Target, a quercetin dioxygenase-like cupin family protein from Actinomycetes: MTSRSATGTGPAGRTAREADEARVLCDTRALAESPPLPGGVLWKLAESGRQLDANVVRLAPGDRITAHTETQLDVMLLVVSGDGVLGAGPADEPRPLTEGALAWLPHGAPRSITAGETGLTYVTVHPRRPGMRIGTRPGT

Starting design, a 75-residue minibinder: MKIEFKKAEILGADDDELIVKQGNEIYVVEGEELKIIDIEIEEVDKSKDLYLVKVYDKSGKLLAENLKNLFYYGV

A model of the two together, with the target as the first chain:
């Protein structure tokens, strides 16, 4: 007899495996069409065990995320609605962000995002942040 | 980067970054810039993602306080 046979697998056997069920999480176009709200995060992926993070974000008209660098994670950004400009490092030309644009924001690349006069709603997807393992700093 | 926190709205906070809006500028405060401030985060109502975030300078002076947080992951 081993403790493995009693490890919480009940007769139904559905608890942990049901968390893996594929499903629709939200309607990003519906989120983008919500009543005019100040900018902010409209939705984020909160599934336990997730390997990705995802966010739906609105920038109010004229808002700008100032230049910064994500040093660890590659990010993909999809424009759901509105318009804006993607700024990048000093060698890069500014690029328009329009509905349906899929932008590549690799780790280590400086970027900024400016919302246009109608605002900008986008989805980002990236690997789950390693910072959720914060107790594992090498030798420190 | 020069943020005047008394005019700033805290939009979100994470393990290693603070998202701050000042006028139309949204700053991602990270790395060395985090070392010149102290941040306290208190969960007020987890079901609503409601947190109290307070930012202090190194002398203990309160610079900003926001009761409603939305977390950005950097773009």
């Amino acid at each position: 007899m081993t403790s493995r046979s009693a490890t919480g697998t009940g007769p139904a056997g559905r608890t942990a495996r049901e968390a893996d069920e594929a499903r629709v999480l939200c309607d990003t176009r519906a989120l983008a069409e919500s009543p005019p709200l100040p900018g902010g995060v409209l939705w984020k992926l909160a599934e336990s065990g997730r390997q990705l993070d995802a966010n739906v974000v609105r920038l109010a008209p004229g808002d700008r995320i100032t230049a910064h660098t994500e040093t660890q994670l590659d990010v993909m950004l999809l424009v759901v609605s509105g318009d804006g400009v993607l700024g990048a490092g000093p060698a890069d030309e500014p690029r328009p962000l329009t509905e349906g644009a899929l932008a590549w924001l690799p780790h280590g690349a400086p970027r900024s995002i400016t919302a246009g006069e109608t605002g900008l709603t986008y989805v980002t997807v990236h690997p789950r942040r390693p910072g959720m393992r914060i107790g594992t700093r090498p030798g420190t | 980067m020069k943020i005047e926190f008394k005019k700033a709205e805290i939009l979100g906070a994470d393990d290693d970054e603070l998202i701050v809006k000042q006028g139309n500028e949204i700053y991602v405060v990270e790395g060395e810039e985090l070392k010149i401030i102290d941040i306290e985060i208190e969960e007020v109502d987890k079901s609503k993602d409601l947190y109290l975030v307070k930012v202090y300078d190194k002398s203990g002076k309160l610079l900003a306080e926001n009761l409603k947080n939305l977390f950005y992951y950097g773009v």

The site includes an exposed target strand edge around Arg64 and Thr66, which pairs with the backbone of binder Asn24 and Ile26. Alongside, binder Lys21 and Glu25 form salt bridges with target Asp63 and Arg64, respectively. The binder's C-terminal Val75 rests among target Ile65, His68, Ile113 and Tyr122.

All structures and binding outcomes here are computed, with nothing measured in the lab. Each step alters the best design so far, called the template.

The I41V+L70S variant is predicted to leave this binder better able to bind the target, and it becomes the template. Neither position had a steady contact before. Binder Val41, on strand 4, now lies against target Met132 and Ile134, while the binder's loop residue Ser70 only grazes target Lys44. The new hydrophobic packing is a plausible cause, although the two changes are not tested separately.

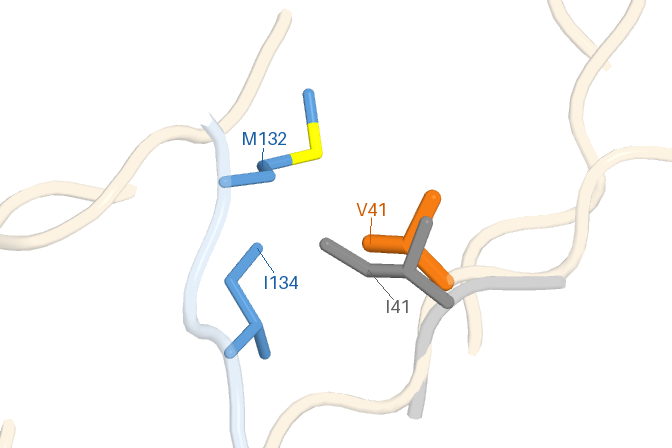
I41V beside target Met132 and Ile134, with the old binder laid onto the new pose, the old side chain gray, the new one orange and target residues blue. Each close-up shows one of several predicted models, with close polar atoms joined by dashes; a bond that most other predictions lack is treated as absent in the text.

D14S+E17R appears beneficial to predicted binding and is kept. On binder strand 2, Glu17 sat near the like charge of target Glu70; Arg17 forms a salt bridge there, despite lying close to target Arg129. On binder strand 1, Ser14 gives up the aspartate's bridge to that arginine and brushes target Pro130 and Met132. Turning repulsion into attraction may outweigh both costs.

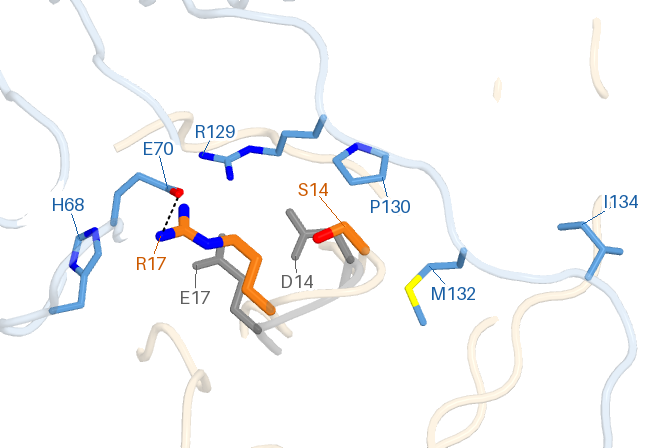
D14S+E17R among target His68, Glu70, Arg129, Pro130, Met132 and Ile134.

For A13P+E30Q, we'd expect binding to be stronger than the template's, so both changes carry forward. Their own contacts do not explain it: binder residue 13 still meets target Met132, and binder residue 30 still hydrogen-bonds to the backbone of target Thr69. However, binder Asp15 gains a salt bridge to target Arg129 and a backbone bond with target Arg133. Proline restricts backbone motion and may help position that loop.

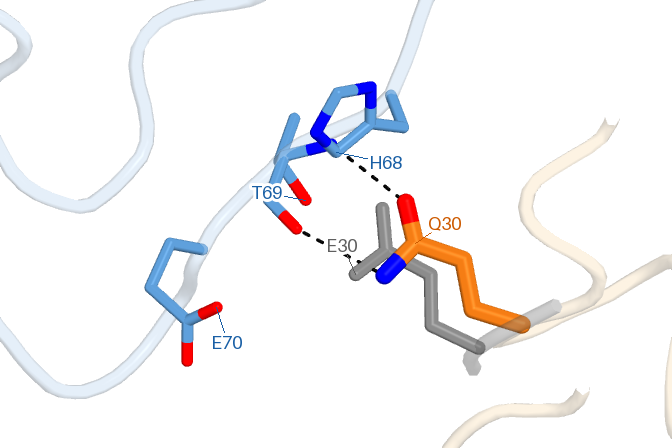
E30Q beside target His68, Thr69 and Glu70.

The computed effect of Y51E+V75F on binding is strongly unfavorable, and the template stands. On binder strand 5, Glu51 loses the tyrosine's packing against target Met132. Binder Phe75 still touches target Ile65 and His68 but loses Leu105, Ile113 and Tyr122, suggesting that the ring is too large for the valine's pocket. Binder Asp15 also loses its bonds to target Arg133 and Ile134.

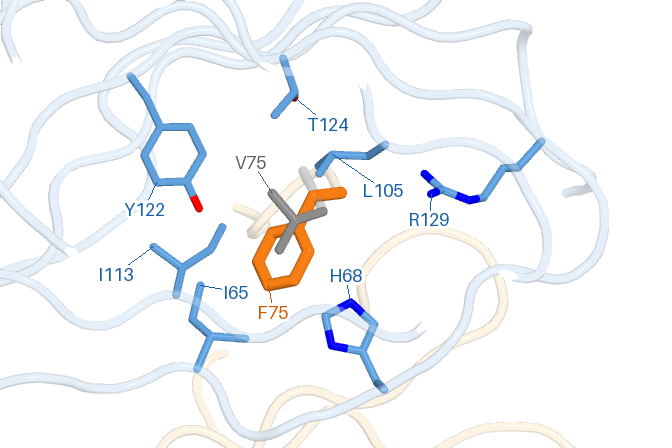
V75F with target Ile65, His68, Leu105, Ile113, Tyr122 and Arg129.

Modelled binding of the D15P+I26L variant is weaker than that of the template. Binder Pro15 preserves the backbone bonds to target Arg133 and Ile134 but cannot form the aspartate's salt bridges with target Arg129 and Arg133. Binder Asp16 loses its bridge to target Arg133 too. Since Leu26 maintains the pairing of binder strand 3, lost charge attraction seems the likelier cause.

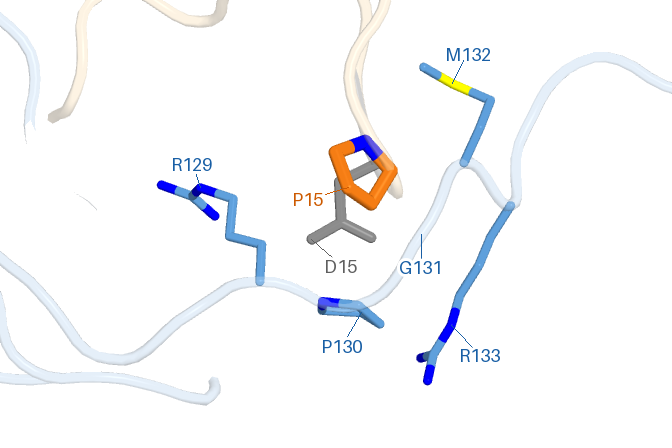
D15P along the target stretch from Arg129 to Arg133.

Predicted affinity following K21Y+I26Q+I39H+Y72L turns out far lower. In the template, binder Lys21 bridges to target Asp63, Ile26 lies on target Ile65, Ile39 on target Ile134, and Tyr72 on target His126 and Arg129. The variant removes a charge and makes two hydrophobic positions polar. It cannot be placed reliably on the target, so the loss cannot be traced to one change.

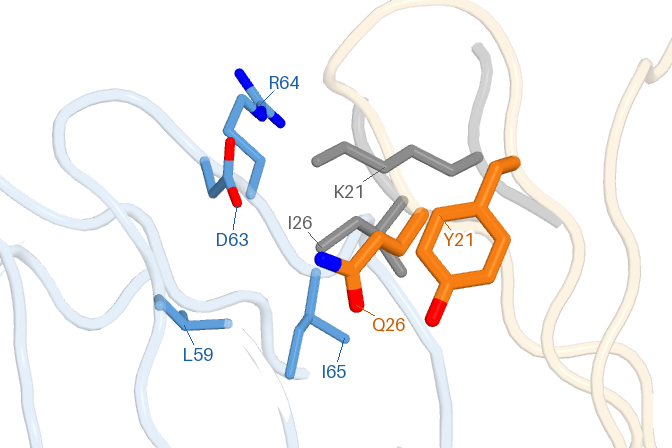
K21Y+I26Q near target Leu59, Asp63, Arg64 and Ile65.

The I26E+G74S variant is expected to leave the binder much less able to bind, and no dependable pose emerges. Glutamate at binder position 26 would put a negative charge where isoleucine met target Asp63 and Ile65. Serine adds bulk at binder Gly74, whose backbone bonded to target Thr124. Either could be disruptive.

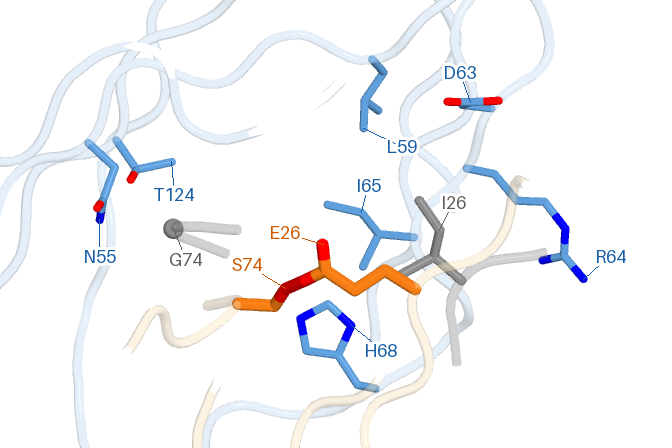
I26E+G74S with target Asn55, Asp63, Ile65, His68 and Thr124.

R17Y+I26V appears highly detrimental to predicted binding, again leaving the binder's placement uncertain. Tyrosine cannot reproduce binder Arg17's salt bridge with target Glu70, and valine offers less surface than binder Ile26 for packing against target Ile65. The valine is a conservative change, and this step cannot show whether it would be tolerated alone.

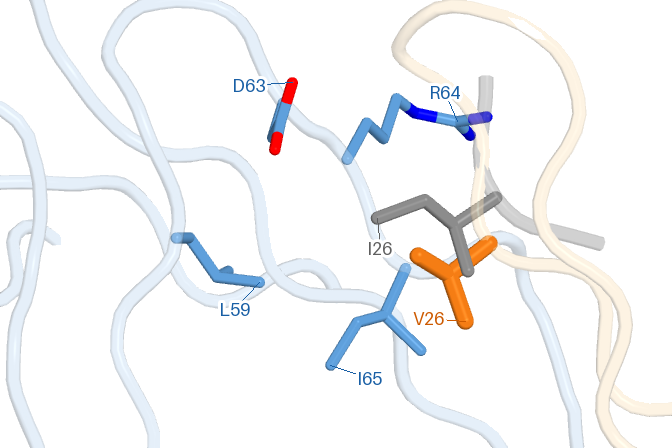
I26V near target Leu59, Asp63, Arg64 and Ile65.

For K21T+Y27Q, we'd expect far weaker binding than the template's. On binder strand 2, Thr21 loses the lysine's bridge to target Asp63. On binder strand 3, Gln27 only skims target Thr66, where the tyrosine had packed. Binder Asp15 also loses its bonds to target Arg133 and Ile134, so loosening one part of the interface may unsettle another.

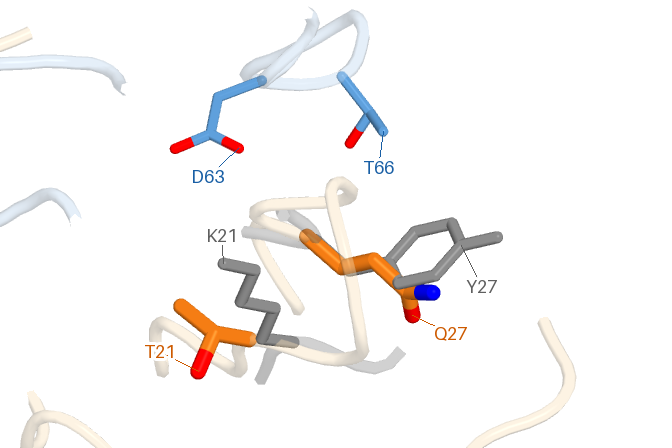
K21T+Y27Q opposite target Asp63 and Thr66.

The modelled effect of D38F+Y51I on binding is strongly unfavorable. Binder Asp38, on strand 4, had no steady partner, whereas Phe38 reaches target Arg137 and Pro138. But binder Ile51 loses the tyrosine's contact with target Met132, the pose shifts, and binder Asp15 trades its bonds with target Arg133 and Ile134 for a backbone bond to Met132. The added packing seems a poor exchange for the original alignment.

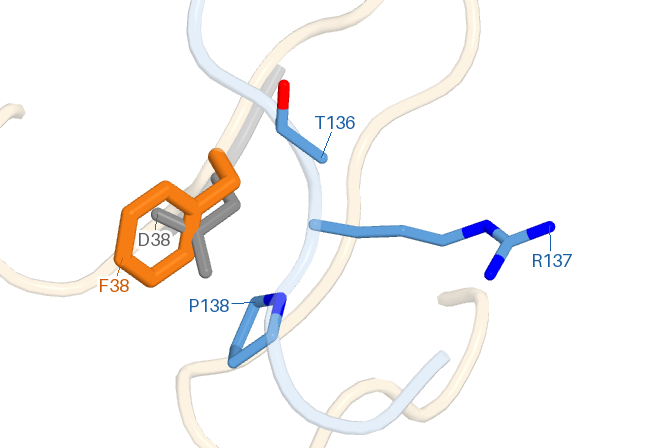
D38F near target Thr136, Arg137 and Pro138, with the old binder laid onto the new pose.

Binding of the E25R+E40S variant is computed to be weaker than that of the template. Binder Arg25 still touches target Thr66, but it confronts target Arg64 with a like charge where glutamate made a salt bridge, which probably hurts. Binder Ser40 packs against target Arg137, previously only a glancing contact, while the binder's tail loses backbone bonds to target Tyr122 and Thr124.

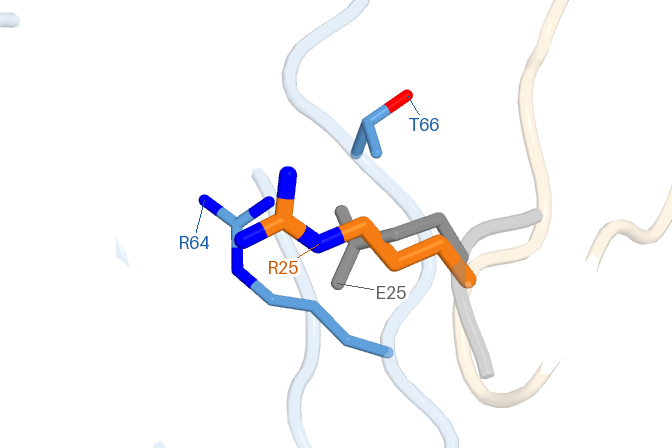
E25R beside target Arg64 and Thr66.

Predicted affinity following R17M+N24Y+V28A+E40L is much lower, and the complex has no trustworthy arrangement. The changes remove the charge that paired binder Arg17 with target Glu70 and the amide that linked binder Asn24 to target Asp63. They also trim binder Val28, which rested on target His68. Binder Glu40 had only marginal contacts, but no single culprit can be identified.

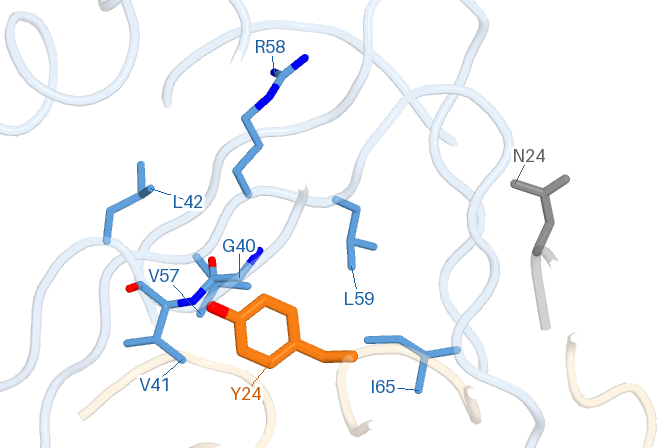
N24Y with target Val41, Val57, Leu59 and Ile65, the variant laid onto the earlier design's pose.

The D16A+I39V variant is predicted to leave the binder less able to bind. In the binder loop, Asp16 packed against target Arg133 and bridged to it, while Ala16 merely grazes target Ile134. On binder strand 4, Val39 retains the contact with target Ile134, although binder Val41 loses target Gly135. The missing salt bridge is the more likely explanation.

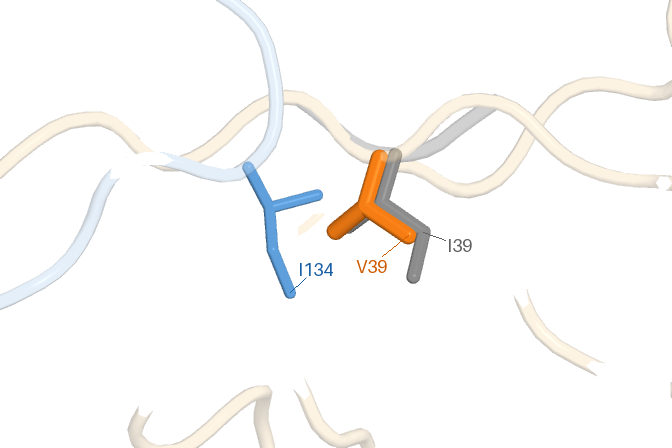
I39V against target Ile134, with the old binder laid onto the new pose.

Y73F+V75E appears detrimental to modelled binding. Binder Glu75 gains a salt bridge to target Arg111 and hydrogen-bonds to target His68, but abandons the valine's packing with target Ile65, Leu105, Ile113 and Tyr122. Binder Phe73 keeps target Ile65 while losing Val57 and Leu59. The polar gains apparently do not repay the lost hydrophobic contact.

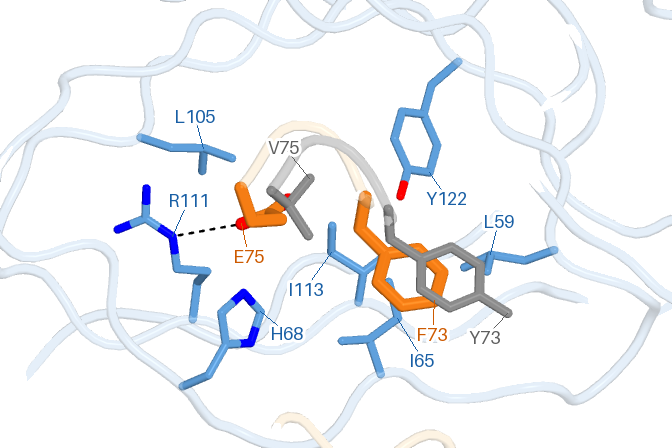
Y73F+V75E among target Leu59, Ile65, His68, Leu105, Arg111, Ile113 and Tyr122.

For Q30P+Y73F, we'd expect weaker binding than the template's. Proline removes the hydrogen bond from the binder's loop residue Gln30 to the backbone of target Thr69. This time binder Phe73 keeps the tyrosine's contacts, including target Val57, Leu59 and Ile65. That points toward position 30, though a cost from losing the tyrosine hydroxyl cannot be excluded.

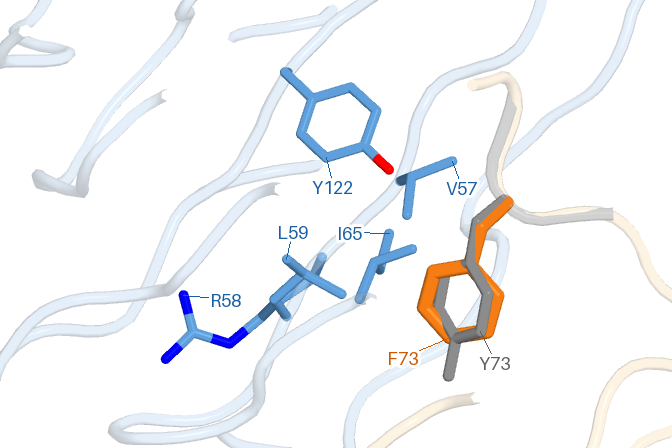
Y73F with target Val57, Arg58, Leu59, Ile65 and Tyr122.

The predicted effect of I36M+I39V+E40D+Y72D on binding is favorable, and this variant becomes the template. Binder Tyr72 lay against target His126 and Arg129 and hydrogen-bonded to the arginine; Asp72 makes a salt bridge with it instead. Elsewhere on the binder, Met36 in the helix has no steady contact, Val39 still meets target Ile134, and Asp40 remains marginal. The new charge pair may drive the gain, even as binder Asp49 loses its bridge to target Lys44.

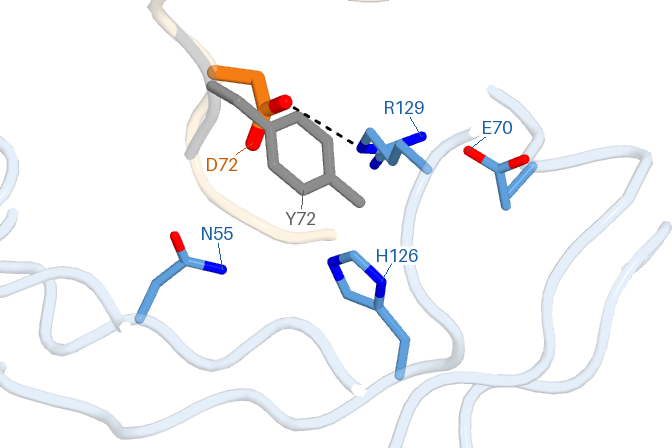
Y72D near target Asn55, Glu70, His126 and Arg129.

Computed binding of the P13I+E42D variant is weaker than that of the new template. Binder Ile13 adds target Ile134 to the proline's contact with target Met132, and binder position 42 has no steady partner either way. Yet binder Asp15 loses its bridges to target Arg129 and Arg133, and binder Asp16 its bridge to the latter. Proline's influence on the loop may matter more than extra packing.

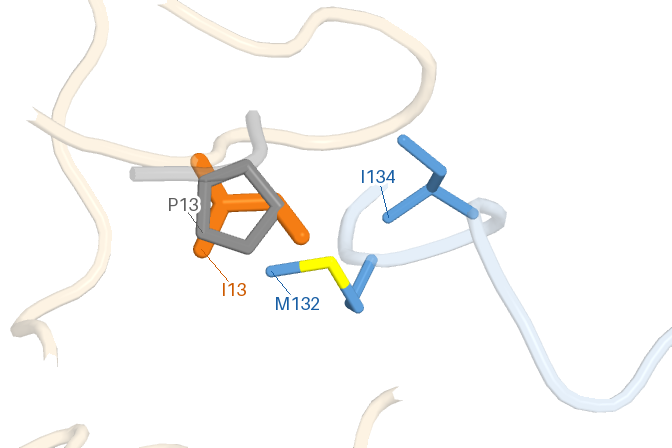
P13I beside target Met132 and Ile134.

Predicted affinity following P13A+V41M turns out far lower. Binder Ala13 loses the proline's contact with target Met132, while the longer binder Met41 keeps target Met132 but loses Ile134. Binder Asp15 gives up its bridge to target Arg129 and its backbone bond with target Arg133. Those interactions arrived in the step that introduced Pro13, again suggesting that proline organizes the loop, although the methionine may share the blame.

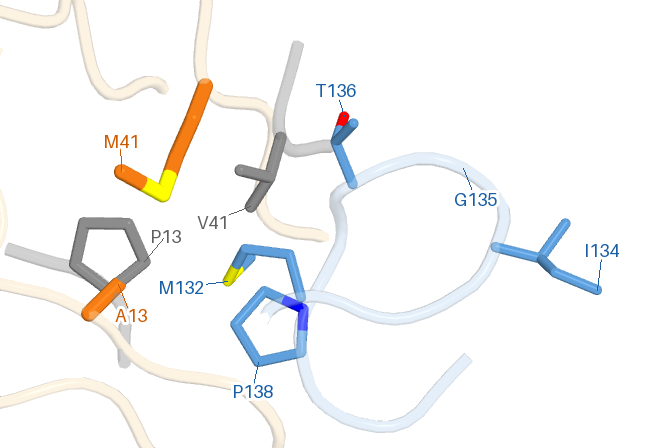
P13A+V41M with target Met132, Ile134, Gly135, Thr136 and Pro138.

The N69P+F71Y variant is expected to leave the binder better able to bind, and it is kept. Binder Phe71 lay on target Gly40 and Val41; Tyr71 lies on target Val41 and Lys44. That lysine also gains a salt bridge from binder Asp49 and a backbone hydrogen bond from binder Ser70. Binder position 69, on strand 6, has no steady contact before or after, so any help from proline is presumably indirect, perhaps through stiffening the tail.

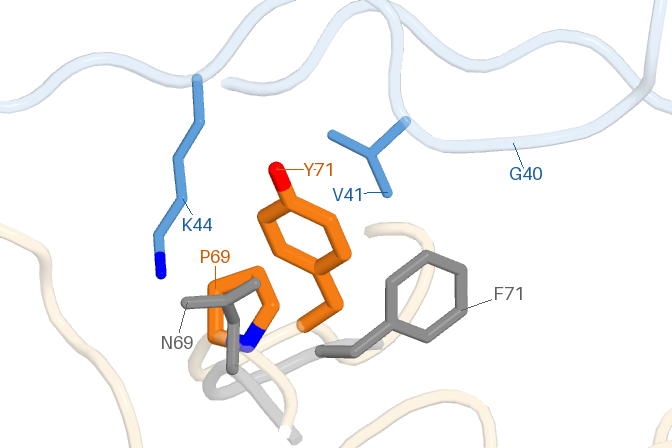
N69P+F71Y near target Gly40, Val41 and Lys44.

This variant is the best overall, with a confidently modelled interface and predicted binding far better than the starting design's.

Final design: MKIEFKKAEILGPSDDRLIVKQGNEIYVVQGEELKMIDVDVEEVDKSKDLYLVKVYDKSGKLLAENLKPSYDYGV

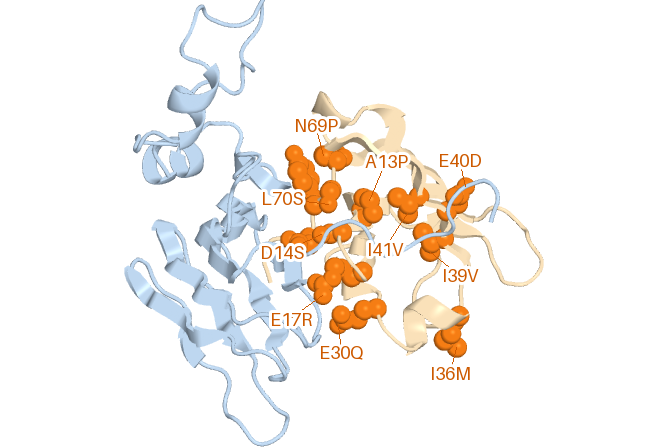
The whole final complex, with the target pale blue, the binder pale orange and side chains that differ from the start shown as orange spheres.

The predictions favor a binder that holds this target in three places, though every step combines changes and each residue's role remains an inference. The first is the strand edge, paired through binder Asn24 and Ile26. Isoleucine is the safest choice at 26, since every variant replacing it fares worse. Around it, the favored binder has Lys21 opposite target Asp63, Glu25 opposite target Arg64, Tyr27 on target Thr66, a hydrogen-bonding side chain at 30, and Arg17 facing target Glu70.

The second is the target loop from Arg129 to Gly135. Its arginines suit acidic binder residues at 15, 16 and 72, while its Met132 and Ile134 suit the nonpolar surfaces of binder Pro13, Val41 and Tyr51. Backbone pairing by binder Asp15 is worth preserving, as several large losses coincide with its disruption.

The third is the largely hydrophobic surface that receives the binder's tail. Here the predictions favor tyrosines at binder positions 71 and 73, glycine at 74, and a compact valine at 75. They argue against bulk or charge at that terminal position, a positive charge facing target Arg64, and peripheral packing gained at the expense of established salt bridges and backbone bonds.